# Mutating a helical minibinder against a Streptomyces MarR family regulator

The starting design was an 84-residue minibinder set against a MarR family winged helix-turn-helix transcriptional regulator from Streptomyces. All structures were modelled, and every verdict on binding came from a computed assessment of the interface, with nothing measured.

Target sequence: MHRAQKRHLEPLALTPAQSRLLRIVAHCDTPPRMADLAARLDVVPRAVTTLVDALEAADAVRRVPDPANRRVVRIELTETGRTTLGALRSARRAAAEDILAPLTADQREVLGGLLATLVDDGPGRHR

Starting binder: SSRRRRREERERRMLRRLARRLLRIFGPRYPRVRDVLADYLADEDGEVDDLIDELFERADEDPEEREPYRLLFAMIEFFKALLQ

Predicted structure:
Amino acid sequence: MHRAQKRHLEPLALTPAQSRLLRIVAHCDTPPRMADLAARLDVVPRAVTTLVDALEAADAVRRVPDPANRRVVRIELTETGRTTLGALRSARRAAAEDILAPLTADQREVLGGLLATLVDDGPGRHR
Amino acid sequence: SSRRRRREERERRMLRRLARRLLRIFGPRYPRVRDVLADYLADEDGEVDDLIDELFERADEDPEEREPYRLLFAMIEFFKALLQ
């Protein structure tokens, strides 16, 4: 069995569910509870525990006690978690540039103008 | 800060209009892309970055609709960058 081949995948290999959980934590004003994450992800509590365990093992989040009730566990974004999100967004931006690479700079400017026209409801209101 | 908030709201409205137009154009032929765009638009509090991330991730997971996922992801990301 060649399990070693799977371990050569890149350092940013988060699953889509893990990435979504990380994004939710980053956008919360207050570190969310496990139940809040389950509700927002629309998954059962065991699934949230699995995702949090993986992200904590990657040092992207950490479990912290609620200051008002130390029996409640909240999920906090770490500095590594912030760096990981930044890297994911940079990879996203680079991938979009690769897809657009066949277009010249002039063609990209034309595309930008066409997209702006497409969303502008002002003078072209008649349909 | 107040000016920054107004700019961010205008950007958000324009990106939702783009998503709505793309739904009209691609939705009839690509049912899974349609559902992703429709779900985003149904959520009045939806973040465009979450839409872009989902389109990007689904391009790797769905070989049947890979090309429209890739195209829409790139167009929305490109337009978002222009608005900043």

The binder's fourth helix laid Phe73, Ala74, Phe78 and Phe79 on a largely hydrophobic target surface running from Ala95 to Val119. Its acidic third helix faced the target's Arg23, Arg89 and Arg92, while its first helix reached the target's Leu118, Val119 and Asp121.

Each variant was compared with the template, the best design up to then. Mutated residues always belong to the binder, and their contact partners to the target.

## Leucine in place of Asp49, valine in place of Ile52

In the third helix, Asp49 formed salt bridges with target Arg89 and Arg92, and Ile52 lay against Arg92. My guess from the model was that these mutations left binding about unchanged, so the template stayed. Leu49 rested on target Arg23, and Val52 only grazed Arg92. The Asp49 salt bridges appeared dispensable.

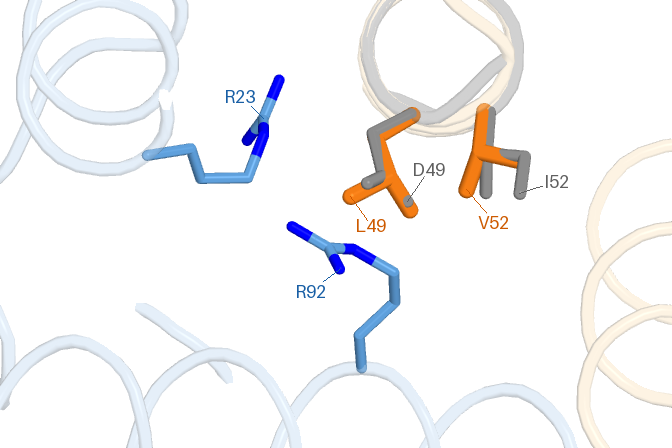
Leu49 and Val52 near target Arg23 and Arg92, with the old binder overlaid on the new pose, old side chains gray, new ones orange and target residues blue. In every panel, a dashed line is a polar contact in that particular model; a bond that most other predictions lack is treated as absent in the text.

## Methionine in place of Glu57, phenylalanine in place of Ala74 and Met75

Glu57 touched target Pro16, Ala74 nestled among Ala96, Ile99 and Leu100, and Met75 brushed Leu115. This variant was predicted to bind more loosely. Met57 added target Ser19 and Phe75 settled on Leu115, but Phe74 lost Ala96 and the binder's neighbouring Phe73 lost Ile99. A ring may have been too bulky where alanine let the helices approach closely.

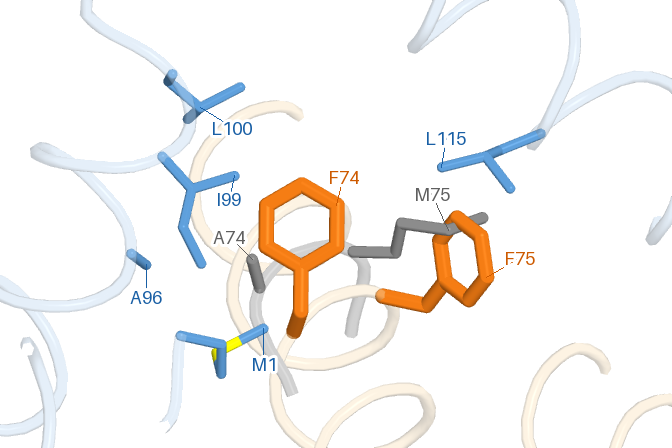
Phe74 and Phe75 with target Ala96, Ile99, Leu100 and Leu115.

## Valine in place of Arg21, isoleucine in place of Phe78

Arg21 hydrogen-bonded to the backbone of target Leu118 and paired with Asp121. Phe78 spanned Leu100, Arg108, Leu111, Gly112 and Leu115. The variant was classed as affinity-lowering in the prediction. Val21 kept only nonpolar contact with Leu118, and Ile78 reached just Leu100 and Arg108. The shorter, branched side chain probably underfilled the ring's site, though both mutations gave up contacts.

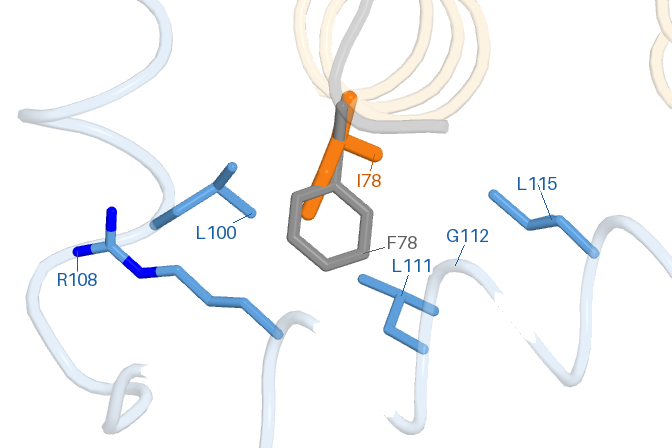
Ile78 with target Leu100, Arg108, Leu111, Gly112 and Leu115.

## Glutamine in place of Asp53, valine in place of Phe73, threonine in place of Phe78

Asp53 bridged target Arg23 and Arg92, Phe73 covered Arg92, Ala95, Ala96 and Ile99, and Phe78 occupied the site beside Leu100. Predicted binding moved downward. Gln53 hydrogen-bonded to Arg92 but formed no salt bridge, Val73 scarcely reached the target, and Thr78 held only Leu111 and Leu115. Lost charge pairing and lost aromatic surface could both have contributed.

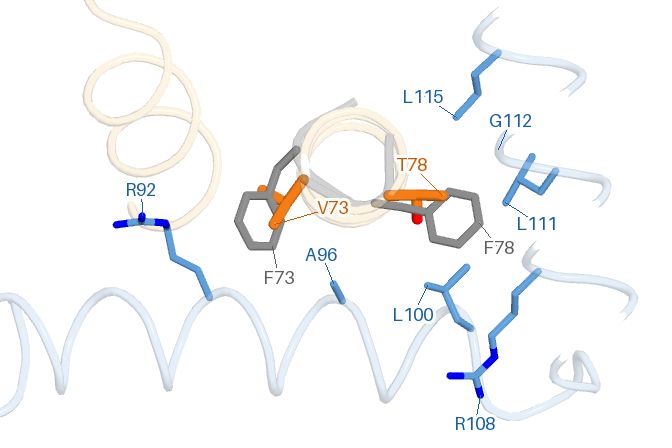
Thr78 and Val73 with target residues including Arg92, Ala96, Leu111 and Leu115.

## Tyrosine in place of Arg17, methionine in place of Glu57

Arg17 hydrogen-bonded to the backbone of target Val119 and paired with Asp121, while Glu57 touched Pro16. My reading was that predicted binding hardly changed, and the template stood. Tyr17 lay along target Val119, Gly122 and Pro123, and Met57 stayed on Pro16. Either ring packing replaced the polar contacts or they had mattered little.

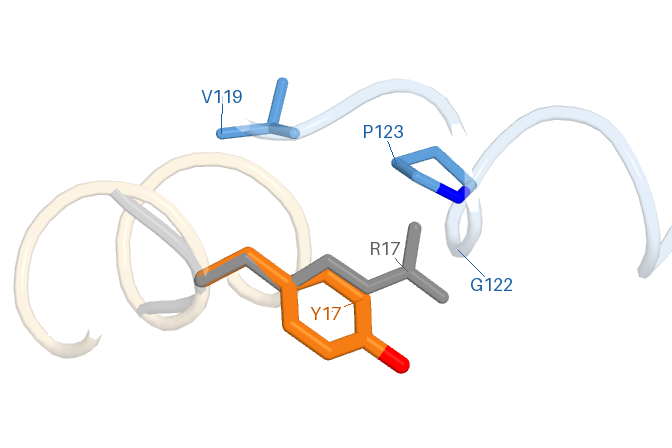
Tyr17 beside target Val119, Gly122 and Pro123, with the old binder overlaid on the new pose.

## Glutamine in place of Ile52, tyrosine in place of Glu57

Ile52 leaned on target Arg92 and Glu57 on Pro16. This pair was predicted to bind more tightly, and the variant became the template. Gln52 and Tyr57 kept the same partners, but the pose shifted. Binder Asp43 gained a salt bridge to target Arg20, while binder Glu77 lost its bridge to Arg92 and Phe79 left Ala116. Glutamine may suit a polar arginine neighbourhood, and aromatic rings often stack on proline, but neither mutation could be credited alone.

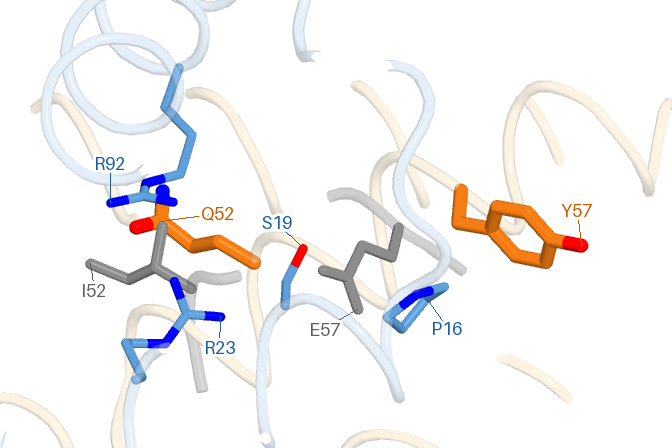
Tyr57 and Gln52 with target Pro16, Ser19, Arg23 and Arg92.

## Glutamate in place of Ala74, glutamine in place of Leu82

In the fourth helix, Ala74 sat against target Ala96, Ile99 and Leu100, and Leu82 against Gly112. The prediction marked this variant as sharply affinity-lowering. No reliable pose emerged, so new contacts could not be read. Forcing a larger, charged side chain into the snug nonpolar site at 74 was a plausible cause, possibly compounded by the polar Gln82.

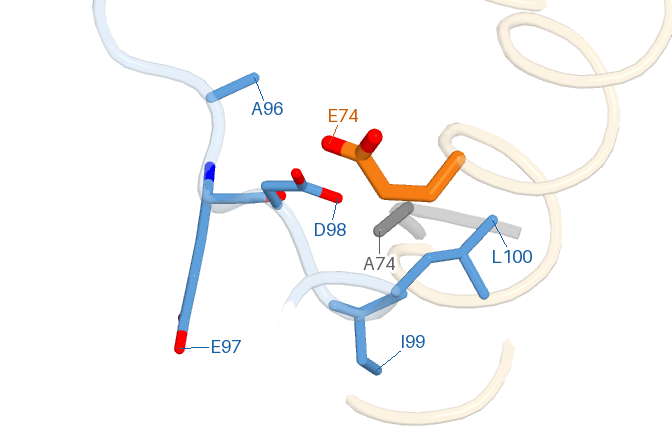
The Glu74 mutation with target Ala96, Glu97, Asp98, Ile99 and Leu100.

## Asparagine in place of Asp53 and Glu77, leucine in place of Phe79

Asp53 paired with target Arg23 and Arg92, Glu77 lay along Arg92, Arg93 and Ala96, and Phe79 covered Leu115 and Val119. Computed binding went steeply downward. Leu79 kept its partners, but Asn53 retained only Arg23, without a salt bridge, and Asn77 only Ala96. Binder Asp49 and Gln52 stopped packing against target Arg92, and Asp43 lost its bridge to Arg20. The hold on the target's arginines seemed to have loosened broadly.

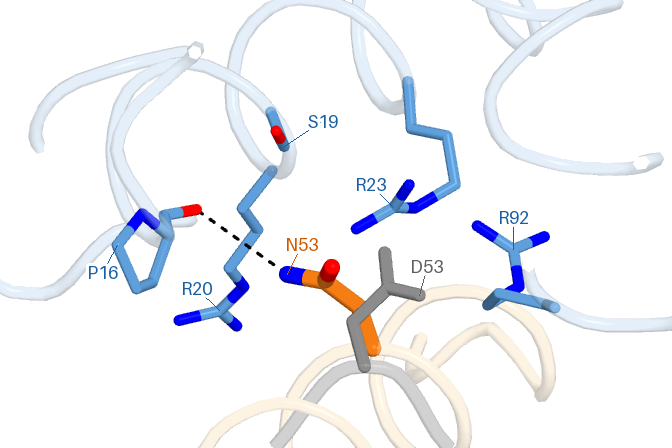
Asn53 with target Pro16, Ser19, Arg20, Arg23 and Arg92.

## Arginine in place of Tyr57, glutamine in place of Glu77

Tyr57 rested on target Pro16, and Glu77 on Arg92, Arg93 and Ala96. My guess from the prediction was that binding stayed about level, so neither mutation was kept. Gln77 preserved those contacts, suggesting that this position did not need a charge. Arg57 found no stable partner, the pose shifted, and binder Asp53 lost its bridge to target Arg23. The contacts did not explain why these losses cost so little.

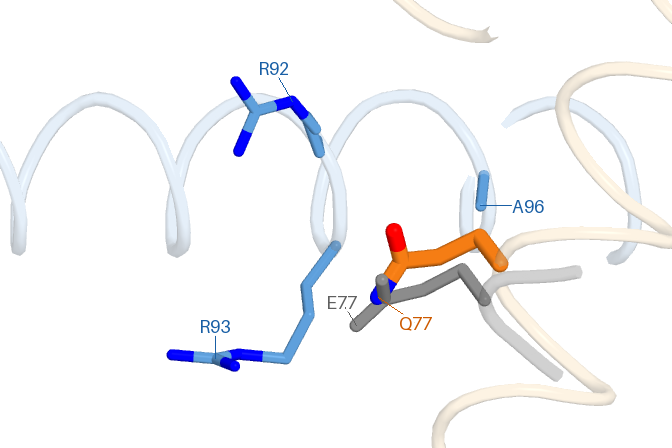
Gln77 with target Arg92, Arg93 and Ala96.

## Alanine in place of Asp50, tyrosine in place of Phe78, tryptophan in place of Phe79

Asp50 touched target Arg20 and paired with Arg23. Phe78 stretched from Leu100 to Leu115, and Phe79 covered Leu115 and Val119. The modelled variant bound more loosely. Ala50 nearly lost touch with Arg23. Tyr78 hydrogen-bonded to the backbone of Arg108 but left Gly112 and Leu115, while Trp79 added Ala116. These gains apparently did not offset the missing carboxylate or the reseated ring.

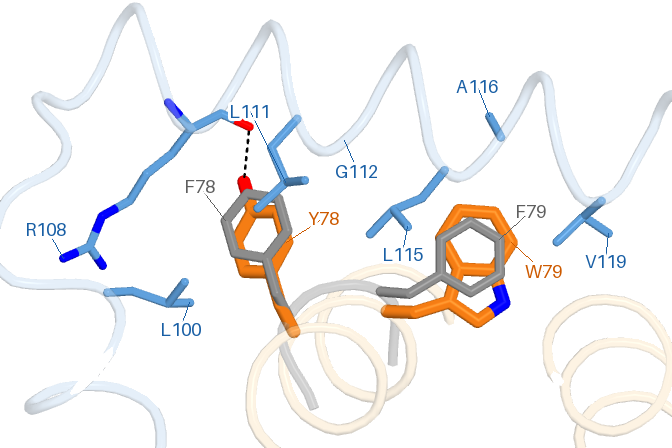
Tyr78 and Trp79 with target residues including Arg108, Leu115, Ala116 and Val119.

## Glutamate in place of Arg3, phenylalanine in place of Tyr57, leucine in place of Glu77

Arg3 had no lasting target contact, Tyr57 touched Pro16, and Glu77 lay along Arg92, Arg93 and Ala96. The set was computed to be affinity-lowering. Glu3 stayed unengaged, Phe57 added target Thr15, and Leu77 kept the old partners. Elsewhere, binder Asp43 lost its bridge to target Arg20. Leucine may have suited the flanking arginines less well than a polar side chain, but the contacts gave no clear cause.

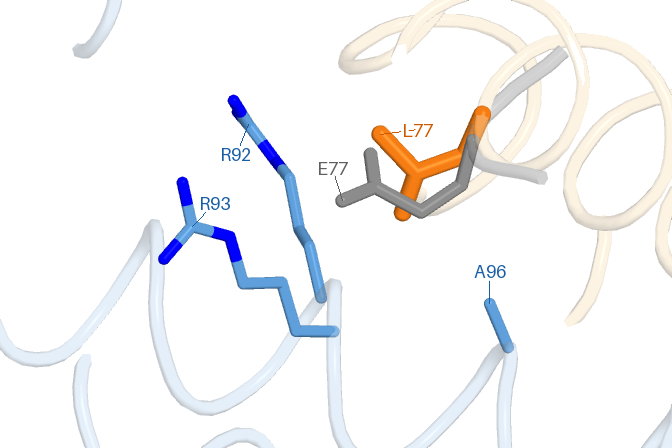
Leu77 with target Arg92, Arg93 and Ala96.

## Serine in place of Arg17, glutamate in place of Asp50, aspartate in place of Glu54

Arg17 engaged target Val119 and Asp121, Asp50 paired with Arg23, and Glu54 touched Pro16. The predicted direction for binding was downward. Ser17 barely reached Val119, and in a shifted pose Glu50 paired with Arg20 while binder Glu47 picked up Arg23. Both Asp54 and the binder's Tyr57 were off Pro16. The acidic swaps preserved charge, so side-chain length may have mattered in seating the third helix.

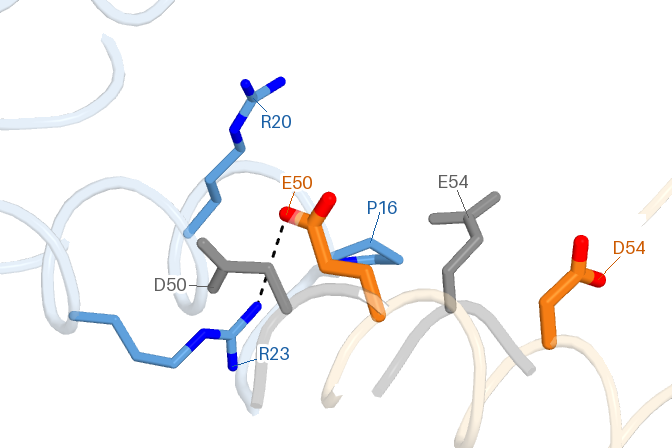
Glu50 and Asp54 with target Pro16, Arg20 and Arg23.

## Alanine in place of Arg17, threonine in place of Arg21, leucine in place of Arg70

Arg17 and Arg21 hydrogen-bonded to the target backbone at Val119 and Leu118 respectively, and Arg70 lay on Ile99. I read the modelled binding as essentially unchanged, and the template was retained. Ala17 only skimmed Val119, Thr21 stayed on Leu118, and Leu70 touched Ile99 and His2. Binder Phe56 and Asp60 also reached target His2. The first-helix arginines looked replaceable, although these new contacts may have compensated.

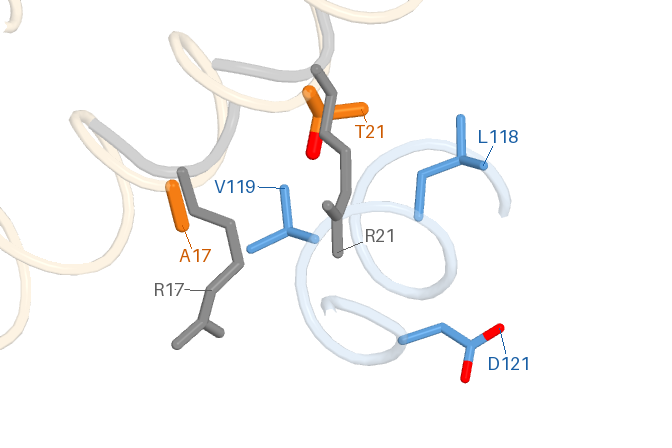
Ala17 and Thr21 with target Leu118, Val119 and Asp121.

## Arginine in place of Glu54, tyrosine in place of Phe79

Glu54 touched target Pro16, and Phe79 covered Leu115 and Val119. This variant was expected to bind much like the template, which stayed. Arg54 made no lasting contact, while Tyr79 kept both partners, suggesting room for a hydroxyl. Binder Arg17 lost its polar links and Phe78 left target Leu115, without evident cost.

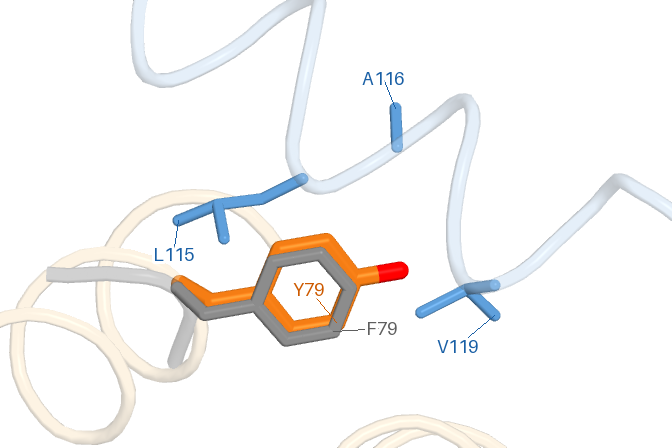
Tyr79 with target Leu115, Ala116 and Val119.

## Methionine in place of Gln52, serine in place of Arg70, leucine in place of Phe78

Gln52 leaned on target Arg92, Arg70 on Ile99, and Phe78 on the site between Leu100 and Leu115. The model classed the combination as affinity-lowering. Met52 kept Arg92, Ser70 hardly reached Ile99, and Leu78 held only Leu100 and Leu111. Every replacement of Phe78 had accompanied a predicted loss, which pointed to a good fit for phenylalanine, though none was tried alone.

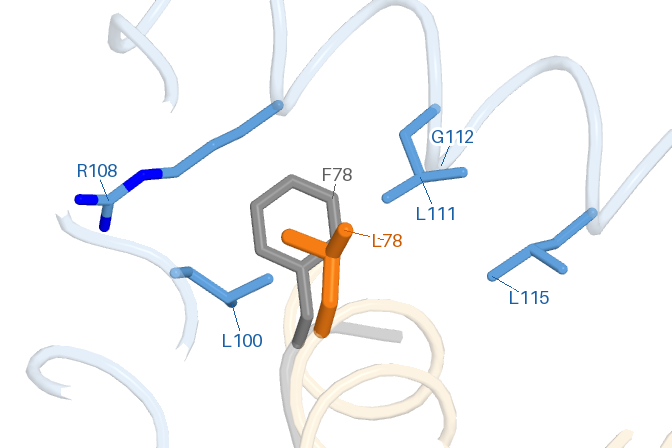
Leu78 with target Leu100, Arg108, Leu111, Gly112 and Leu115.

## Alanine in place of Gly46 and Asp49, glutamate in place of Ala81

Gly46, in a loop, and Ala81, in the fourth helix, had no stable partners. Asp49 touched target Arg23 and paired with Arg92. Predicted binding moved upward, and this variant became the template. Ala46 brushed target Arg20, Ala49 kept Arg23, and Glu81 formed a salt bridge with Arg93, while binder Phe78 left Leu115. The new charge pair was a plausible source of the gain, although no mutation was isolated.

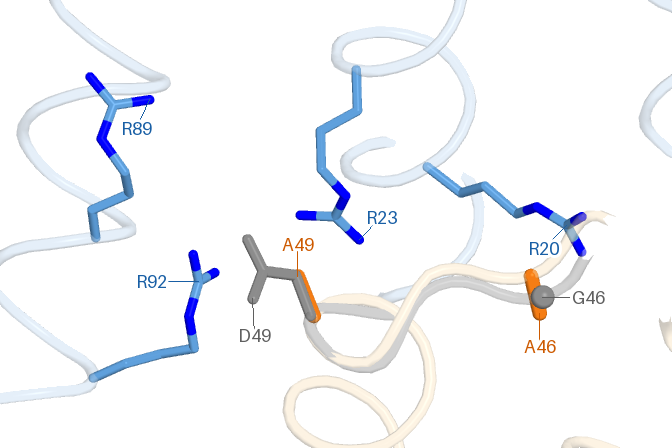
Ala49 and Ala46 with target Arg20, Arg23, Arg89 and Arg92.

## The resulting design and what the target favored

The best design carried Ala46, Ala49, Gln52, Tyr57 and Glu81. Its interface was modelled with confidence, and it was predicted to bind far better than the starting design.

Final binder: SSRRRRREERERRMLRRLARRLLRIFGPRYPRVRDVLADYLADEDAEVADLQDELFYRADEDPEEREPYRLLFAMIEFFKELLQ

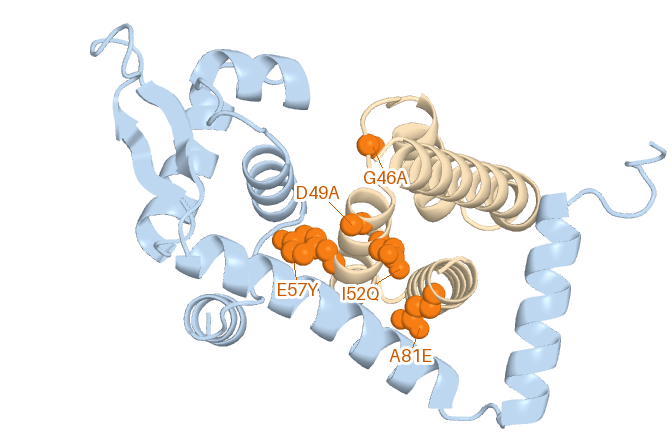
The whole final complex, with the target pale blue, the binder pale orange and side chains that differ from the start as orange spheres.

The predictions favored a close-fitting nonpolar face on the binder's fourth helix: phenylalanine at 73 over target Ala95, Ala96 and Ile99, a small alanine at 74, and phenylalanine at 78 against Leu100, Arg108, Leu111 and Gly112. Phenylalanine or tyrosine suited position 79, over target Leu115 and Val119.

Beside that face, they favored acids placed to meet the target's arginines: Asp43 at Arg20, Asp50 at Arg20 and Arg23, Asp53 at Arg23 and Arg92, and Glu81 at Arg93. Binder Gln52 and Tyr57 helped as a pair, and position 77 accepted glutamate or glutamine. The charges at binder positions 17, 21 and 49 seemed optional.

The predictions argued against bulk or charge at 74, smaller side chains at 73, replacing Phe78 or Asp50, and neutralizing Asp53. Because mutations always came in groups, each of these preferences remained an inference.